# Refining an antibody Fv against an IS110 family transposase

The target is a bacterial IS110 family transposase, possibly a single domain of it: MIENLKTIPGVSSKTIAAVISECGDLSRFKTPIKFIGYLGLFPTENSSGNSKSTGHLSKRGSSLAKHALYMASVSCLLHNKELKQYYDTKKSQGKSKQEGIIAVARKLATIIYSIFRYNTPYDPSRVFSKS

The starting Fv pairs a heavy chain (HC) with a light chain (LC): VH: EVQLVQSGAEVKKPGASVKVSCKASGYTIADYMMYWVRQAPGQGLEWIGEISGKFRYTNFNEKFKSRATLTVDTSTSTAYLELSSLRSEDTAVYYCARFGYDYYWGQGTLVTVSS VL: DIQMTQSPSSLSASVGDRVTITCKASQNIGSYLAWFQQKPGKAPKGLIRSAKYLESGVPSRFSGSGSGTDFTLTISSLQPEDFATYYCQQDTILYVTFGQGTKVEIK

This is the structural model for those sequences.
């Protein structure tokens, strides 16, 4: 399981340790979206007017993991060509650097969740061909 | 309605430190990267570094890395640049800026380093 | 370390002229280039992000083009308020670098 997470280019053992120590058994999250929300990777107040259902999920235990995933996302932009291409797509849509890195962080969290939950190594053909 | 308002001009002696503040209004300061840029008299723009308060991320121009500290205080919506071990060549106008979907700049803070 | 070189360093032009400023990166930066305008005694103002996207409130006479290493800012019909210094800026992943500036002066 941890060995499968190490197969993600740009993700270190330190990143994996931070995520697991803060989040525990990732299979307790029913969906990757729940995991991403737990990490605090969605905006707390993002809408330009319609914020009734503010999706501010509790970010109580995610400060170390949030930092680690952001740093891992920066590392992935240097060392993971699929995630770099995903970032480039976000930038071509007019996103800022930080918005692009956060988008990569959400994608990376989805990848980490899937690898953990299904105990499979990183497979970019499955992650990116669906989009 | 987004505004970045910086602290006033400073005069410092060589070897001292300076702390420039940048108060953000019209948005949540932690949701955006804050950039720091300086401009020596008659010179171009020089990037100092950047900070994301939300993600506790900092990144610096190597030239400043050993002397610069960036912080964000979300309770006061204020970003800070502290530059230590000042030299005469640090005399410049210092800007905070939010780069992103739109660009916003503070009004600048003149820091003069002289004996 | 990514160096940004602007050409020319200065130019003189008349109102109504078409002005072209170039910016060359020392290595491929994709489309990660911005243009800024600065008038004396003022903070810079953003013009263009991501090589070609016009910032809010920027007149349509400004346009940007290019990718990779060669980038261009064009002012299709120069106006009196356009006399300023223009900077390109790259913001890839690890470094932010500015060009040395191009001063646009009245002829």

Numbering runs sequentially along each chain, and residues without a chain label belong to the target. All structures here are modeled, so every binding effect is a prediction rather than a measurement.

The site is largely helical. The HC meets Ser63, Lys66, His67, Tyr70, Met71 and Gln98, while the LC covers Leu77, Leu78, Tyr87, Asp88 and Lys91. Between them, Lys97 forms salt bridges with HC Glu50 and LC Asp91.

## Around Gln98 and the LC flank

The first step is HC M33E/G100N with LC R49P/T92V. HC Met33 packs against Gln98 and makes a backbone hydrogen bond to it. HC Gly100 grazes Ser96, LC Arg49 grazes Gly94, and LC Thr92 has no stable partner.

What these substitutions do is sharply reduce predicted binding. The variant cannot be placed reliably. A new charge at a packing position or a framework proline could be responsible.

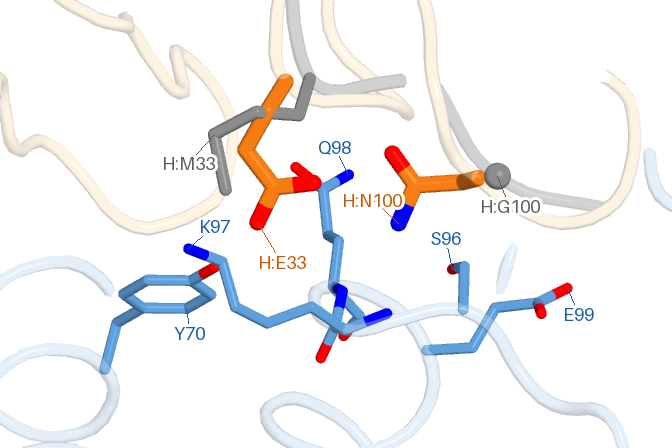
HC M33E/G100N overlaid on the earlier pose near Ser96, Lys97 and Gln98, with old side chains gray, new ones orange and target residues blue. Each close-up shows one of several predicted models, with close polar atoms joined by dashes; the description keeps to bonds found in a majority of the models.

Next comes HC Y32W/Y101F with LC Y32F/L94S. HC Tyr32 brushes Gln98, and HC Tyr101 brushes Gly94 and Ser96. LC Tyr32 lies against Tyr87 and Lys91 and hydrogen-bonds to Asp88, while LC Leu94 rests on Leu78.

This variant is expected to bind far more weakly than the starting design. No dependable binding mode emerges, but losing the hydroxyl facing Asp88 and the hydrophobic cover on Leu78 may contribute.

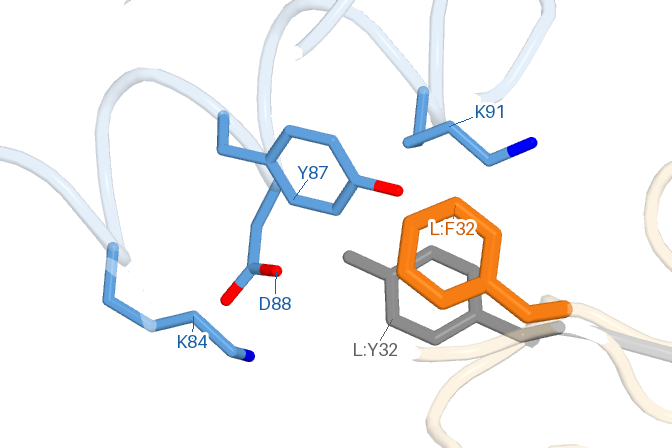
LC Y32F overlaid on the earlier pose beside Lys84, Tyr87, Asp88 and Lys91.

The next step joins HC K54R to LC G30Y/Y53F/L94R. HC Lys54 skims Gly40, Phe42, Thr44 and Lys66. LC Gly30 has no regular contact, LC Tyr53 just reaches Ser92, and LC Leu94 covers Leu78.

This combination is predicted to bind more tightly and becomes the current lead. LC Phe53 settles on Ser92, Gln93 and Gly94, LC Tyr30 grazes Lys84 and Asp88, and LC Arg94 still covers Leu78. LC Tyr32 gains a hydrogen bond to Lys84, and LC Ile93 now meets Lys97. HC Arg54 sits near the similarly charged Lys66, so broader LC contact may explain the gain, though no substitution is isolated.

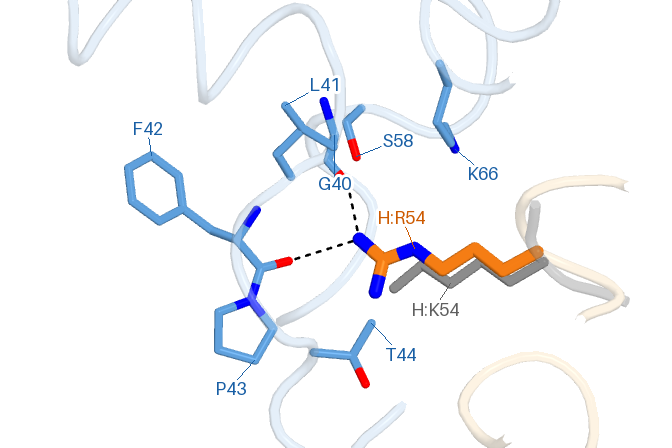
HC K54R near Gly40, Phe42, Thr44 and Lys66.

## The HC loops and their neighbors

HC M33W replaces the methionine whose backbone bonds to Gln98.

Predicted binding moves steeply downward, and no credible complex forms. The rigid indole is probably too bulky for a space that accommodates flexible methionine.

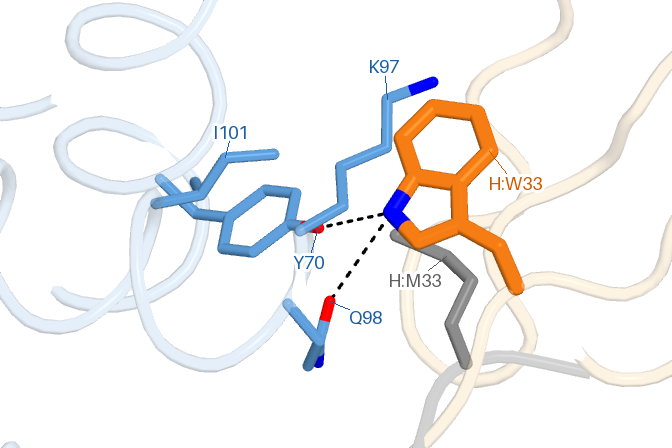
HC M33W beside Tyr70, Lys97, Gln98 and Ile101.

HC R54K with LC R94G replaces two arginines, the first near Lys66 and the second against Leu78.

What this pair does is greatly reduce expected binding. Neither new residue holds a contact, and HC Tyr57 loses packing against Val74. Glycine has no side chain to cover Leu78, a plausible cost, although the HC reversion may matter too.

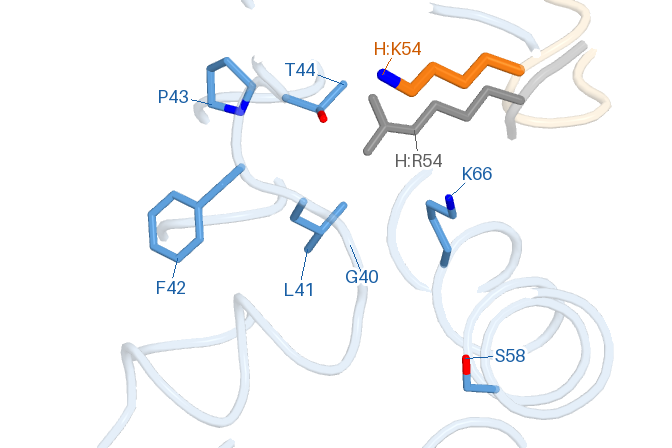
HC R54K near Gly40, Phe42 and Lys66.

The following step is HC Y32S/E50A/Y101H with LC F53T. In the current lead, HC Tyr32 grazes Gln98 and HC Glu50 pairs with Lys97. HC Tyr101 hydrogen-bonds to Lys95 and Glu99 and leans on the latter, while LC Phe53 covers Ser92 through Gly94.

The variant is predicted to bind much more weakly than the current lead. Its placement is uncertain, but removing a salt bridge and aromatic packing together is likely costly.

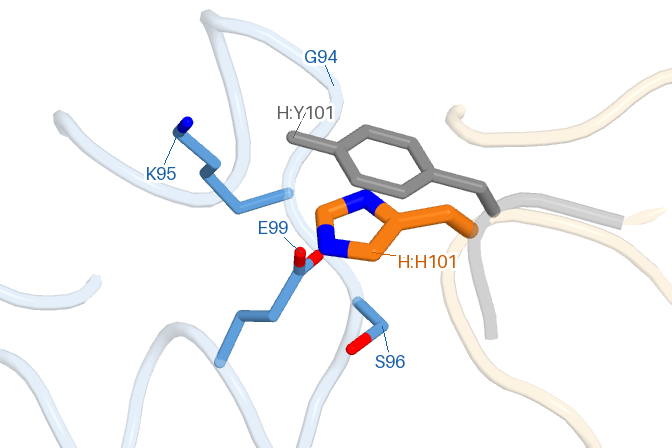
HC Y101H overlaid on the earlier pose near Lys95 and Glu99.

HC Y101S alone exchanges the tyrosine bonded to Lys95 and Glu99 for a small polar residue.

This binder is modeled to hold the target more tightly and becomes the current lead. HC Ser101 only brushes Glu99, so the contacts do not explain the gain. Perhaps fitting the large ring costs more than its hydrogen bonds return.

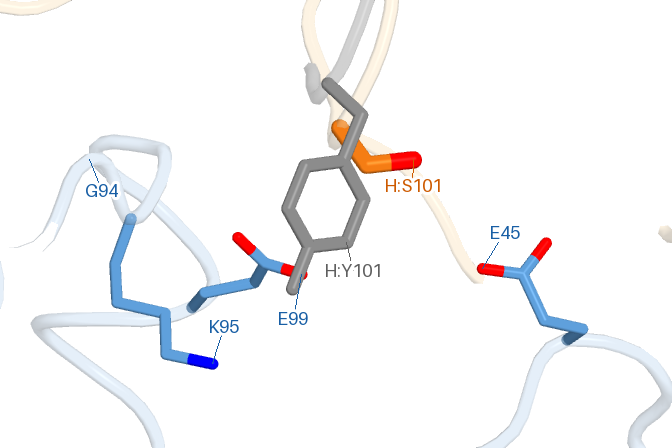
HC Y101S near Glu45, Gly94, Lys95 and Glu99.

## The polar network at Lys97 and Gln98

HC D31E/Y32F comes with LC R94Y/V96D. HC Asp31 rests on Thr44 and makes a backbone hydrogen bond to Gln98, and HC Tyr32 lightly touches both. LC Arg94 covers Leu78, while LC Val96 has no lasting contact.

The predicted direction for binding is downward. HC Glu31 keeps the Gln98 bond but leaves Thr44, HC Phe32 grazes Gln98, and LC Tyr94 covers Leu78. LC Asp96 forms a salt bridge to Lys97, but LC Asp91 loses its own, and both it and LC Ile93 stop packing there. The added acid seems to displace an existing partner.

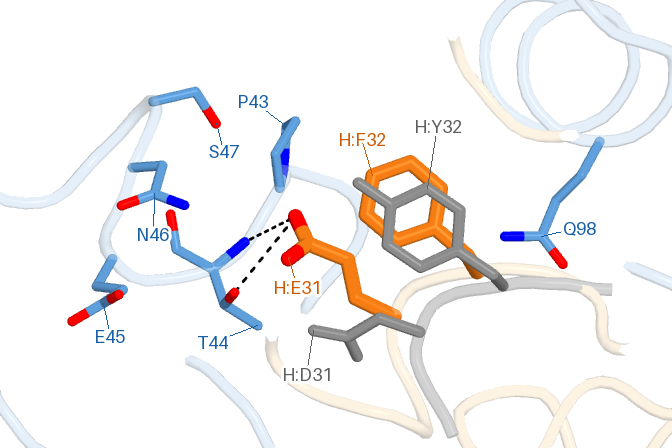
HC D31E/Y32F near Thr44 and Gln98.

HC S52G/S101H changes two serines, the first hydrogen-bonded to Gln98 and the second just reaching Glu99.

What the pair does is cut predicted binding sharply. HC His101 bonds to and packs against Glu99, but HC Gly52 loses Gln98 and the Fv shifts. HC Asp31 reaches His56, HC Phe55 trades its backbone bond to His67 for packing, and HC Met33 loses its bond to Gln98. The new contacts apparently cannot repay the disrupted network.

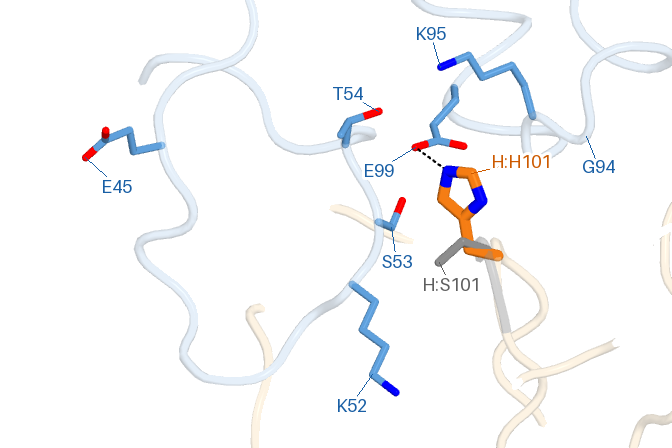
HC S101H near Glu45, Lys95 and Glu99.

## From the rim back to the contact loops

HC G53E with LC T92S alters two residues that have no consistent target contact.

The variant is expected to show stronger binding than the current lead, and it takes that role. Neither new residue engages the target, and LC Ile93 loses its packing against Lys97. The contacts leave this gain unexplained, though an effect on loop conformation is possible.

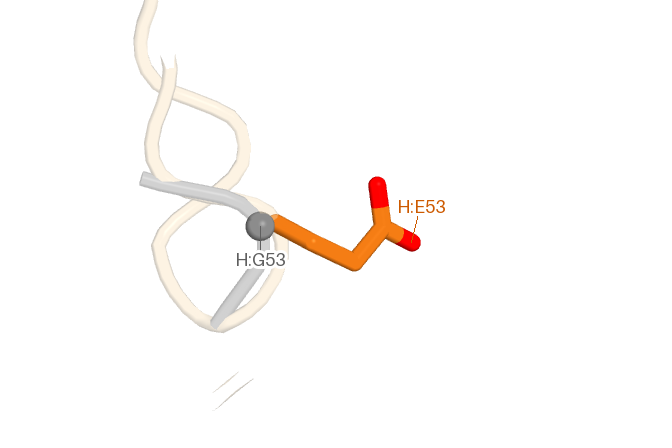
HC G53E, with no target residue close enough to draw.

HC Y103D replaces a tyrosine that also lacks a stable target partner.

This binder is predicted to hold the target more loosely. HC Asp103 finds no partner either, and the backbone bond from HC Met33 to Gln98 disappears. The tyrosine may support the binding loops from behind.

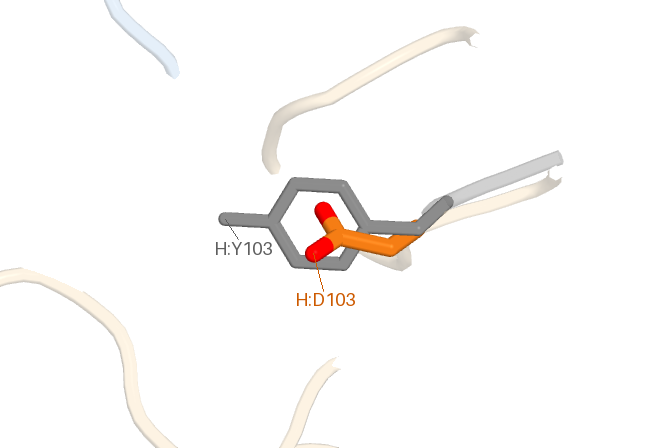
HC Y103D, with no target residue in drawing range.

HC Y35D is combined with LC S31R/R49N/R94M. HC Tyr35 grazes Lys97, LC Ser31 has no firm contact, LC Arg49 hydrogen-bonds to the Gly94 backbone, and LC Arg94 covers Leu78.

Expected binding heads far downward, with no trustworthy pose. Shortening the side chain that reaches Gly94 may hurt, as may another acid near Lys97.

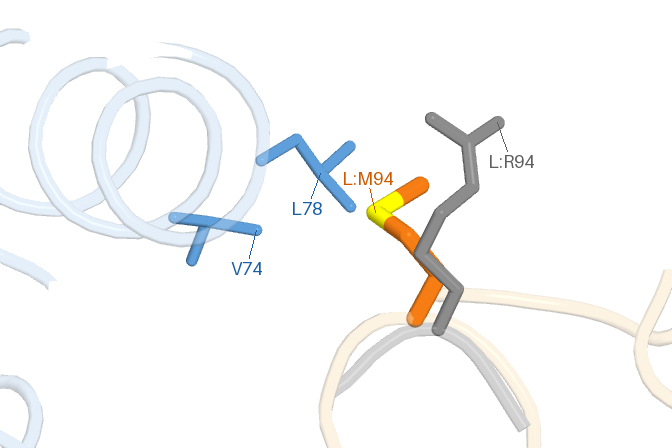
LC R94M beside Val74 and Leu78.

HC E50I/F99V replaces the glutamate paired with Lys97 and a phenylalanine that skims Ser96.

What these substitutions do is greatly weaken modeled binding. HC Ile50 merely grazes Lys97, and HC Val99 loses touch with the target. HC Met33 gains packing against Lys97, as does HC Phe55 against Gln98, but the HC Met33 bond to Gln98 is lost. Extra packing seems a poor substitute for the salt bridge and hydrogen bond.

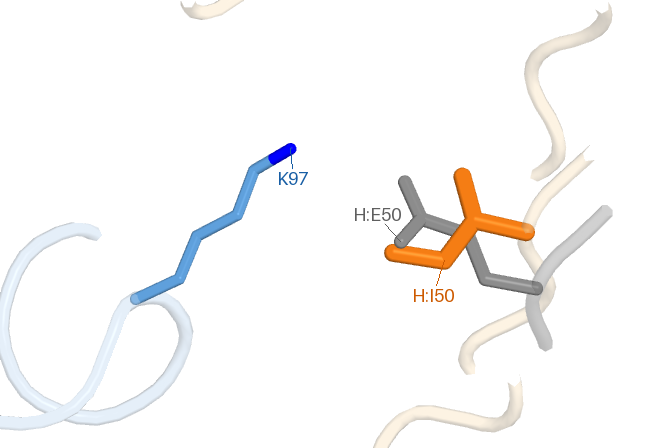
HC E50I beside Lys97.

HC R54W replaces an arginine that, in the current lead, hydrogen-bonds to the backbones of Gly40 and Phe42 while lying near positively charged Lys66.

The variant is expected to bind far more weakly. HC Trp54 packs against Gly40 and Lys66 without those bonds, and LC Ile93 loses contact with Tyr87. Arginine's hydrogen bonds likely outweigh the nearby repulsion.

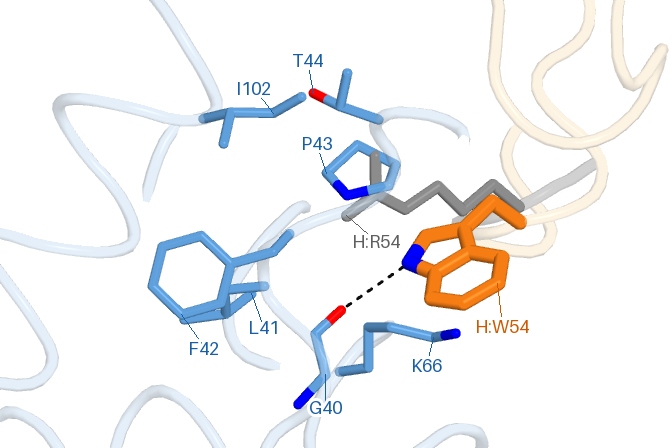
HC R54W near Gly40, Phe42, Lys66 and Ile102.

## The whole interface

The best design carries HC G53E/K54R/Y101S and LC G30Y/Y53F/T92S/L94R. Its interface is modeled confidently, and it is predicted to bind far better than the start.

Its sequence is: VH: EVQLVQSGAEVKKPGASVKVSCKASGYTIADYMMYWVRQAPGQGLEWIGEISERFRYTNFNEKFKSRATLTVDTSTSTAYLELSSLRSEDTAVYYCARFGSDYYWGQGTLVTVSS VL: DIQMTQSPSSLSASVGDRVTITCKASQNIYSYLAWFQQKPGKAPKGLIRSAKFLESGVPSRFSGSGSGTDFTLTISSLQPEDFATYYCQQDSIRYVTFGQGTKVEIK

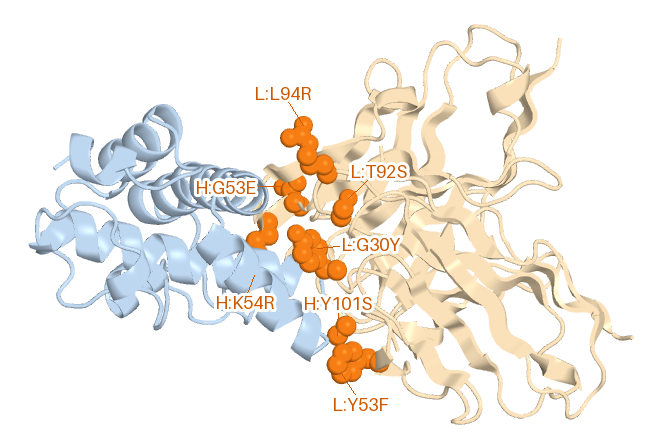
The final complex, with the target pale blue, the binder pale orange and side chains that differ from the start as orange spheres.

The predictions favor two acids around Lys97, HC Glu50 and LC Asp91, with Gln98 flanked by HC Ser52 and held by the backbones of HC Asp31 and flexible HC Met33. Aromatic HC Phe55 and HC Tyr57 cover the Tyr70 patch, while HC Arg54 donates hydrogen bonds to the Gly40 loop and HC Arg56 engages Ser63 and His67. Small serine is preferred to tyrosine at HC 101.

On the LC, the favored design has aromatics at positions 30, 32 and 53, an arginine at 49 reaching Gly94, and side chains at 93 and 94 with enough hydrocarbon to cover Leu77 and Leu78.

The predictions disfavor tryptophan at HC 33 or 54 and aspartate at HC 103. Less directly, the combined substitutions argue against adding or removing acids around Lys97, or trading the Gln98 hydrogen bonds for contacts elsewhere.